The target is alanine racemase from Bacillota, and the sequence shown may be only one domain of it.

Target sequence: MNKATCRGCGAPIVWIKTPAGKAMPCDPAPVYYKAAPGGKDKIVTTRGEVVSCEIVPGGEATDAGYRPHWATCPQAGQFKRGGRARE

The binder is a 69-residue minibinder, and the trials began from this design.

Starting binder sequence: SKKKKIKKKIKKIDKKTDKQLKKLKKLYKKLKNSGMSEEEAEDIIEDLYQEIMYSYGKMMVKAVDEADN

Structure prediction before any mutation:
Amino acid sequence: MNKATCRGCGAPIVWIKTPAGKAMPCDPAPVYYKAAPGGKDKIVTTRGEVVSCEIVPGGEATDAGYRPHWATCPQAGQFKRGGRARE
Amino acid sequence: SKKKKIKKKIKKIDKKTDKQLKKLKKLYKKLKNSGMSEEEAEDIIEDLYQEIMYSYGKMMVKAVDEADN
């Protein structure tokens, strides 16, 4: 699990390794969930797989995972030049 | 089955992303060979890497979402 900074918005992110050896950028705070086919929430498991789920309080959860950062980051497509030029 | 369709979509997404990462690796070598400092080259590469991997994640979520419907 590798920590980094989002080049678009500056928030901390964590790279969650996928089964194919790639990575997904996620918010570092874990979320607690129950698996729910057709659920509104999509999360990244600790194994780097996307699952449909119901986010629940920790005492009700059967699992923990991570929110995808791109879902909360409006700036992913803009950080190539604008953010770089400020440095 | 739904599981086989999801697995096939994931494989296609992985293959597409592998091609993009290979091109990124070649770009990194080109930047360094052109006399650019490692720091400048790595900054450019990190920006592009994040764009590629954000797109990768979006495609994965879409594939799962489509399988649920």
């Amino acid at each position: 699990m590798n920590k980094a900074t989002c080049r678009g918005c500056g928030a901390p992110i964590v790279w969650i390794k996928t089964p194919a050896g790639k990575a997904m950028p996620c918010d570092p705070a874990p979320v607690y969930y129950k698996a729910a086919p057709g659920g509104k929430d999509k999360i990244v498991t600790t194994r780097g797989e996307v699952v449909s789920c119901e986010i629940v309080p920790g005492g009700e959860a059967t699992d923990a995972g991570y929110r995808p950062h791109w879902a909360t980051c409006p700036q992913a497509g803009q950080f190539k030049r604008g953010g770089r030029a400020r440095e | 089955s739904k599981k086989k369709k999801i697995k096939k979509k994931i494989k296609k997404i992985d293959k597409k992303t592998d091609k993009q990462l290979k091109k990124l690796k070649k770009l990194y070598k080109k930047l360094k060979n052109s006399g650019m400092s490692e720091e400048e080259a790595e900054d450019i590469i990190e920006d592009l890497y994040q764009e590629i991997m954000y797109s990768y994640g979006k495609m994965m979520v879409k594939a799962v979402d489509e399988a649920d419907n």

Everything reported here, structures and changes in binding alike, was predicted by computation, not measured.

The target's site mixes greasy and charged surface. Its Trp15, Met24, Pro25, Val50 and Trp70 offered nonpolar area, while Arg7, Lys22 and Lys42 supplied positive charge. In the starting model, the binder's first helix met the target mainly at Lys22, through Asp14 and Asp18. The second helix ran across the rest: Asp43 and Asp47 paired with Arg7, Tyr54 sat among Trp15, Pro25 and His69, Val61 lay against Lys42, Val50 and Trp70, and Asp65 paired with Lys42.

## Trial 1: Lys58Arg

The mutation Lys58Arg, on the binder's second helix, was predicted to bind about as well as the parent sequence, which stayed unchanged. Lys58 had rested against the target's Trp70, and Arg58 did the same. Both side chains are long and positively charged, which probably explains why the swap mattered so little.

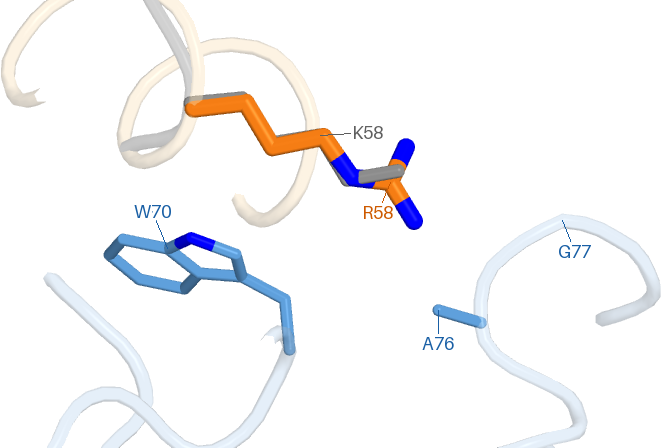
Lys58Arg, with the old side chain in gray, the new one in orange and the target's Trp70, Ala76 and Gly77 in blue. Only one of the repeated predictions is pictured each time, with dashes for its possible hydrogen bonds; the text follows the consensus of the predictions, so the two can differ.

## Trial 2: Tyr54Ala/Tyr56Ser/Asp65Asn

Tyr54Ala/Tyr56Ser/Asp65Asn, all on the second helix, was predicted to bind far more weakly, so the parent sequence was kept. Tyr54 had touched the target's Cys6, Trp15, Pro25, His69 and Phe79; Tyr56 had covered Thr18, Lys22 and Met24; Asp65 had formed a salt bridge with Lys42. The model gave no dependable placement for the new side chains, so their contacts cannot be read. A likely reason is the combined loss of two large aromatic rings and one negative charge, though the trial cannot say which loss counted most.

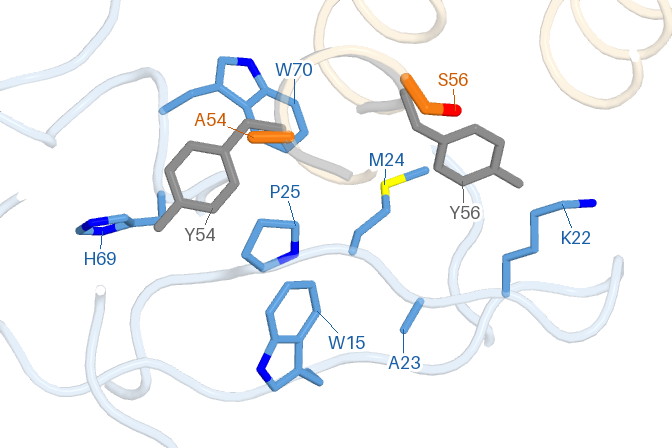
Tyr54Ala and Tyr56Ser beside the target's Trp15, Lys22, Ala23, Met24, Pro25, His69 and Trp70.

## Trial 3: Glu51Met

With Glu51Met, affinity was expected to stay about the same, and the parent sequence did not change. Glu51 had made a salt bridge with the target's Lys80. Met51 gave that up and lay against Phe79 instead. Perhaps the nonpolar contact roughly made up for the lost charge pair.

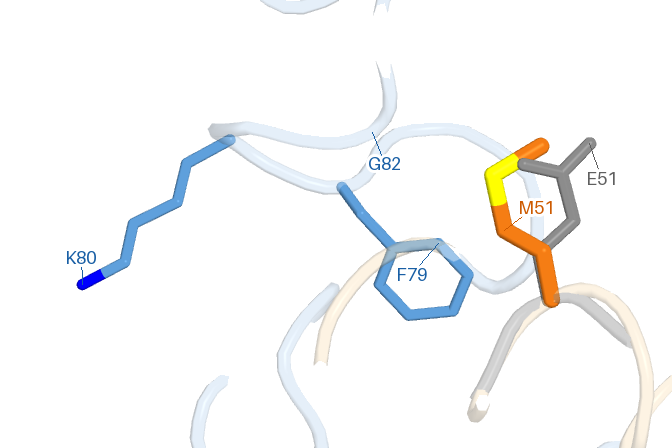
Glu51Met near the target's Phe79, Lys80 and Gly82.

## Trial 4: Gly57Thr/Lys58Arg/Val61Phe

Gly57Thr/Lys58Arg/Val61Phe ranked higher than the parent sequence and replaced it, so all three mutations were carried forward. Gly57 had made only marginal contact with the target's Trp70, whereas Thr57 reached Met24, Pro25 and Trp70. Phe61 kept Val61's contacts with Lys42, Val50 and Trp70 and added Ile43, Val44 and Pro68. Arg58 still lay on Trp70. The larger nonpolar surface of Phe61 plausibly helped, but Thr57 arrived with it and the two were not separated. Lys58Arg alone had made no clear difference in Trial 1.

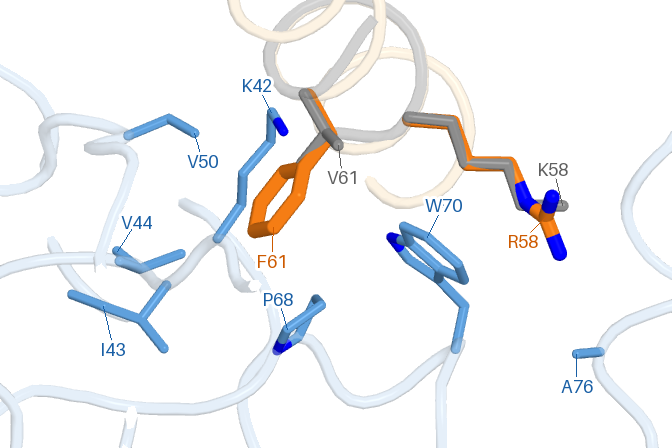
Val61Phe and Lys58Arg against the target's Lys42, Ile43, Val44, Val50, Pro68, Trp70 and Ala76.

## Trial 5: Glu51Asp/Met53Arg/Arg58Lys

The combination Glu51Asp/Met53Arg/Arg58Lys was expected to reduce affinity by a large margin, and it was not carried forward. In the parent sequence, Glu51 touched the target's Phe79, Met53 sat on Trp15 and Lys22, and Arg58 lay on Trp70. None of the replacements settled into a trustworthy position, so there are no new contacts to compare. One possible factor is Met53Arg, which would bring a positive charge to a spot where Met53 had touched the positively charged Lys22. The three mutations were not tested apart here.

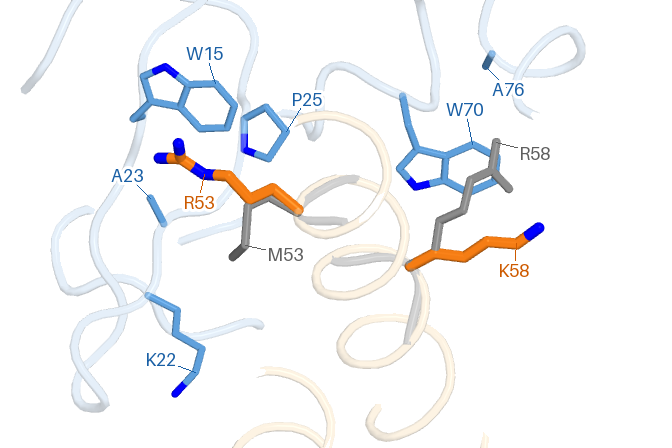
Met53Arg and Arg58Lys beside the target's Trp15, Lys22, Ala23, Pro25, Trp70 and Ala76.

## Trial 6: Leu21Ile/Thr57Glu/Phe61Glu

Leu21Ile/Thr57Glu/Phe61Glu ranked far lower than the parent sequence, which remained in place. On the first helix, Leu21 had only grazed the target's Lys22, and Ile21 made no steady contact. Glu57 kept Thr57's neighbors, Met24, Pro25 and Trp70, and added Pro68. Glu61 held on to Lys42, Pro68 and Trp70, and gained a hydrogen bond to Trp70, but lost Ile43, Val44 and Val50. The likeliest weakness is a charged side chain at position 61, where Phe61 had met a largely nonpolar patch, though the other two mutations may have contributed.

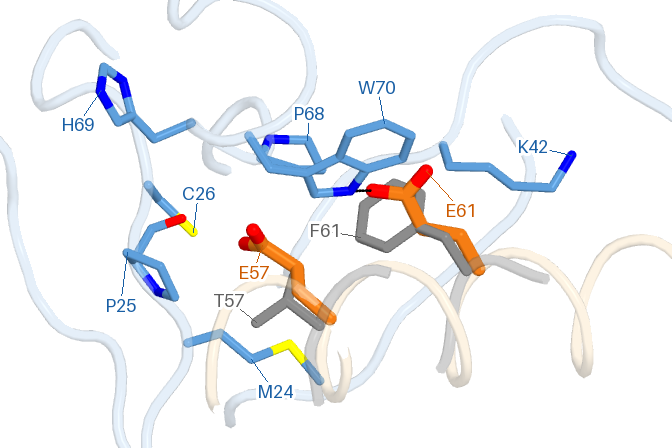
Phe61Glu and Thr57Glu with the target's Met24, Pro25, Cys26, Lys42, Pro68, His69 and Trp70.

## Trial 7: Asp47Met/Met53Phe/Phe61Leu

Asp47Met/Met53Phe/Phe61Leu was predicted to bind much worse, leaving the parent sequence as it was. Asp47 had formed salt bridges with the target's Arg7 and Arg86; Met47 kept little more than a glancing touch on Arg7. Phe53 held Trp15 and Lys22 and added Ala23. Leu61 kept Lys42, Val50 and Pro68 but lost Ile43, Val44 and Trp70. The missing negative charge at 47 and the smaller side chain at 61 could each have hurt, and the trial does not divide the blame.

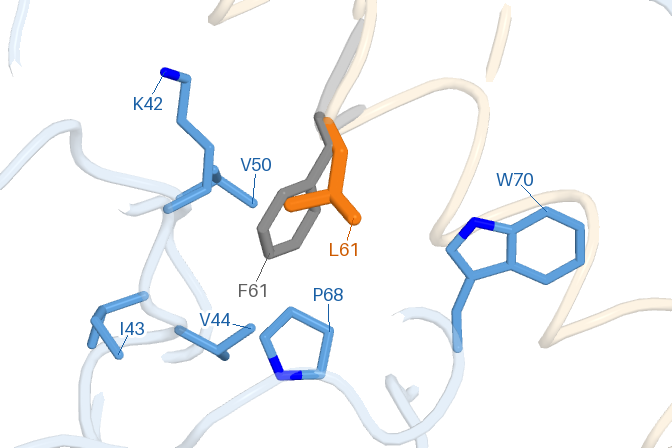
Phe61Leu against the target's Lys42, Ile43, Val44, Val50, Pro68 and Trp70.

## Trial 8: Asp18Glu/Glu46Phe/Met60Lys

For Asp18Glu/Glu46Phe/Met60Lys, the prediction was weaker binding, and the parent sequence stood. Glu18 preserved the salt bridge with the target's Lys22, and Phe46 still lay on Arg7. Met60 had covered Met24, but Lys60 made only slight contact with Thr18, Met24 and Val50. Elsewhere, the binder's Asp14 lost its salt bridge with Lys22, and Gln50 lost its contact with Trp15 and its hydrogen bond to the backbone of Thr5. A charged lysine probably suits Met24 less well than methionine does, but the loss belongs to the set of three.

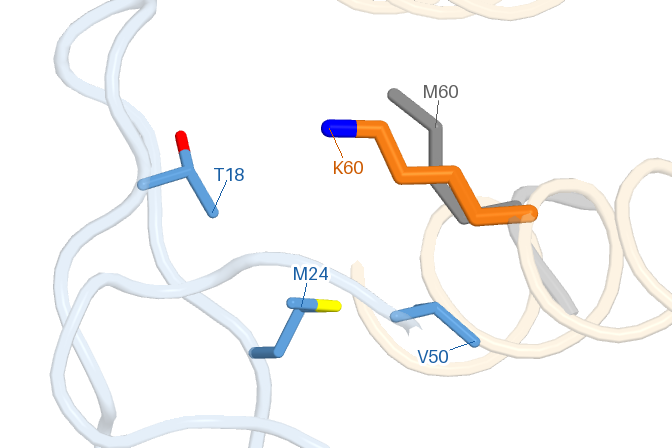
Met60Lys near the target's Thr18, Met24 and Val50.

## Trial 9: Tyr54Met

Tyr54Met, made alone, was expected to enhance affinity, and it joined the parent sequence. Tyr54 had touched the target's Cys6, Pro25, His69 and Phe79. Met54 kept Pro25 and His69, gave up Cys6 and Phe79, and gained Trp70. The contact list is no longer than before, so it does not by itself explain the gain. Methionine's flexible, nonpolar side chain may simply suit this greasy spot better than a tyrosine carrying a hydroxyl.

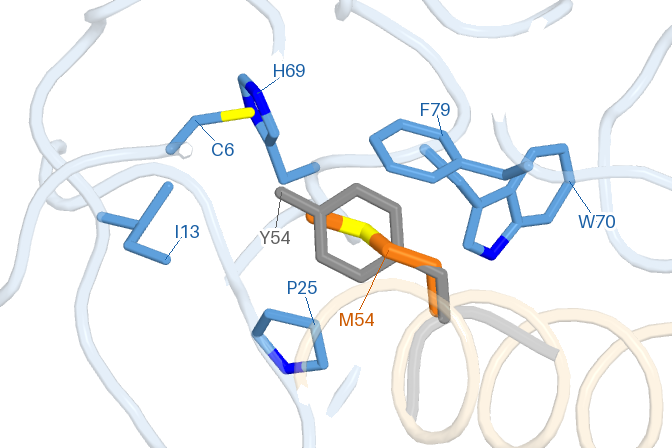
Tyr54Met among the target's Cys6, Ile13, Pro25, His69, Trp70 and Phe79.

## Trial 10: Glu51Ile

Glu51Ile ranked level with the parent sequence, which was retained. In the current parent, Glu51 had no steady contact with the target. Ile51 met Phe79, Gly82 and Gly83, yet no clear benefit was predicted. The contacts do not explain why; they show only that added contact need not mean tighter predicted binding.

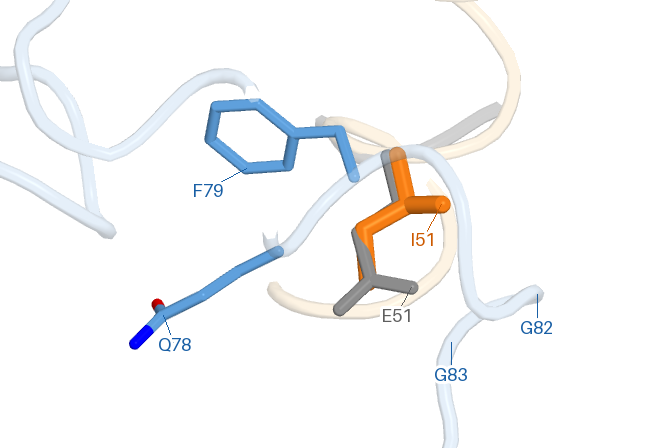
Glu51Ile near the target's Gln78, Phe79, Gly82 and Gly83.

## Trial 11: Glu38Lys

The mutation Glu38Lys was predicted to make little difference to binding, and the parent sequence carried on unchanged. Neither Glu38 nor Lys38 held a steady contact with the target. Even a reversal of charge probably matters little at a position so far from the interface.

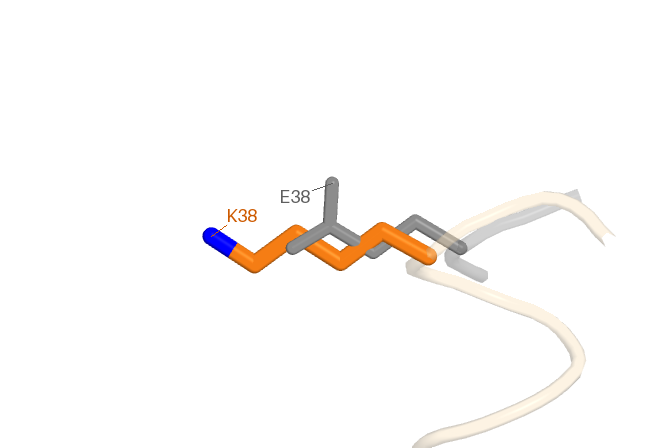
Glu38Lys, with no target residue close enough to be drawn.

## Trial 12: Asp43Phe

Asp43Phe was predicted to bind more weakly than the parent sequence, so Asp43 stayed. Asp43 had engaged the target's Arg7 twice, through a salt bridge and through a hydrogen bond from its own backbone. Phe43 still lay against Arg7 but made neither of those interactions. Because this was a single mutation, the loss can be assigned to position 43, and the missing negative charge opposite arginine is the likely reason.

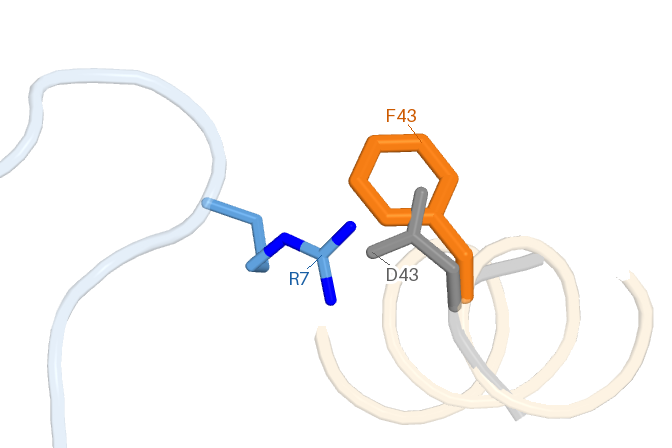
Asp43Phe facing the target's Arg7.

## Trial 13: Phe61Ile

Phe61Ile, again a single mutation, ranked lower, and the parent sequence kept Phe61. Phe61 had spanned the target's Lys42, Ile43, Val44, Val50, Pro68 and Trp70, while Ile61 reached only Lys42 and Pro68. The neighboring Thr57 also lost its contact with Trp70. Isoleucine is nonpolar too, so the shortfall more likely lies in its smaller size and missing ring.

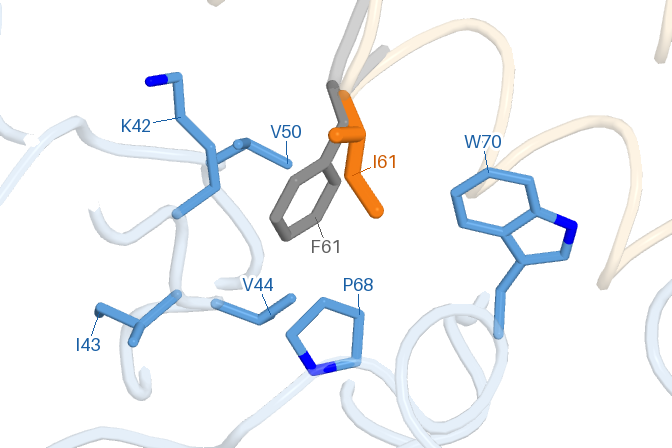
Phe61Ile against the target's Lys42, Ile43, Val44, Val50, Pro68 and Trp70.

## Trial 14: Gln50Met/Glu51Asp/Val64Thr

Gln50Met/Glu51Asp/Val64Thr was expected to reduce affinity and was not adopted. The side chain of Gln50 had hydrogen-bonded to the backbone of the target's Thr5 and Arg7. Met50 lost both bonds, though it kept Cys6, Arg7 and Trp15 and added Ile13 and Phe79. Asp51 touched Phe79, and Thr64 held Val64's places on Lys42 and Val50. The lost hydrogen bonds offer a plausible reason, since methionine's side chain cannot readily replace them, but the three mutations were not separated.

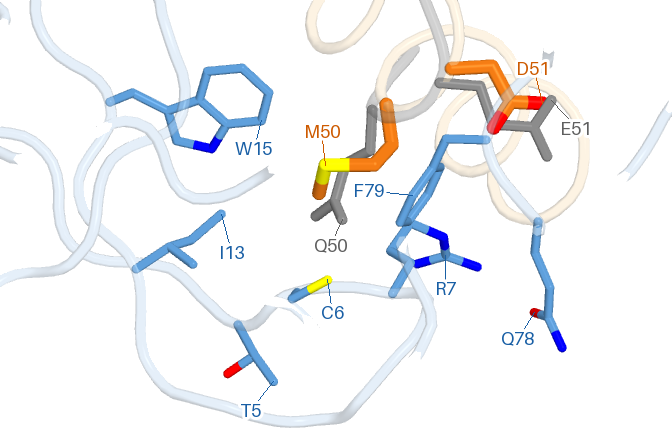
Gln50Met and Glu51Asp near the target's Thr5, Cys6, Arg7, Ile13, Trp15, Gln78 and Phe79.

## Trial 15: Asp14Glu

With Asp14Glu, on the first helix, predicted binding was essentially unchanged, and so was the parent sequence. Both Asp14 and Glu14 formed a salt bridge with the target's Lys22. The two acids carry the same charge, which probably accounts for the even result.

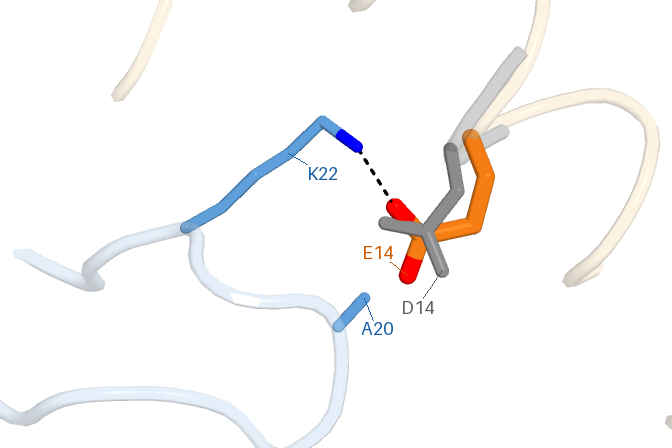
Asp14Glu beside the target's Ala20 and Lys22.

## Trial 16: Arg58Lys

Arg58Lys was predicted to bind about as well as the parent sequence, which kept Arg58. Arg58 had touched the target's Trp70 and Glu87 and formed a salt bridge with Glu87. Lys58 kept only Trp70. The lost salt bridge apparently counted for little in the prediction, and the contacts do not show why.

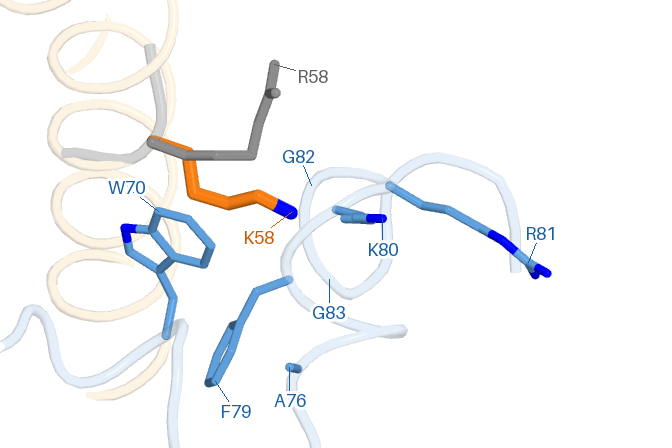
Arg58Lys with the target's Trp70, Ala76, Phe79, Lys80, Arg81, Gly82 and Gly83.

## The best design

The best design overall was the parent sequence as it stood after Trial 9. It carries Tyr54Met/Gly57Thr/Lys58Arg/Val61Phe relative to the start, and is predicted to bind far more tightly than the starting design.

Final binder sequence: SKKKKIKKKIKKIDKKTDKQLKKLKKLYKKLKNSGMSEEEAEDIIEDLYQEIMMSYTRMMFKAVDEADN

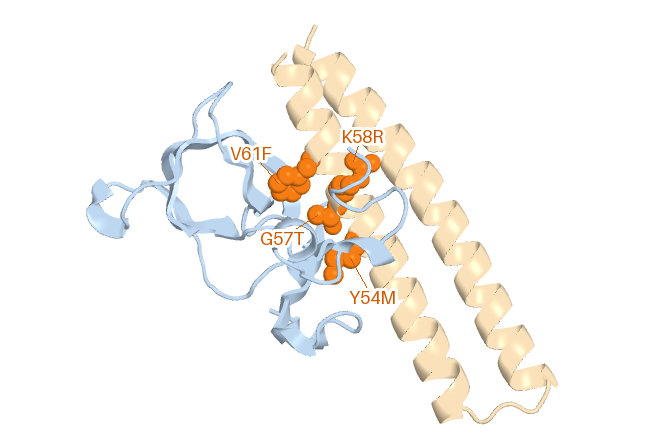
The whole final complex, with the target in pale blue, the binder in pale orange and the side chains that differ from the start as orange spheres.

## What this target wants from a binder

The predictions favor a second helix that presents a nonpolar face flanked by acids. Position 61 has the clearest preference: a large aromatic side chain, phenylalanine, over the target's Lys42, Val50, Pro68 and Trp70. Isoleucine alone ranked lower there, and leucine and glutamate appeared only in combinations that fared far worse. At position 54, methionine was favored over tyrosine in a direct test. Threonine at 57 came in with Phe61, so its own share is unknown.

Opposite the target's Arg7, an acid at position 43 is favored by a single-mutation test. Asp47 probably helps in the same way, but its replacement was tried only in a group. Near Lys22, position 14 accepted either acid. Keeping Gln50, Met53, Met60 and Asp65 is the cautious choice, since changes there were tried only within losing combinations.

Some positions look forgiving. Lysine and arginine were interchangeable at 58 in both single tests, methionine or isoleucine at 51 changed little, and position 38 seems free. What to avoid, on these predictions, is shrinking or charging position 61 or removing the acid at 43. New contacts at the edge of the site, as at position 51, are no assurance of a gain.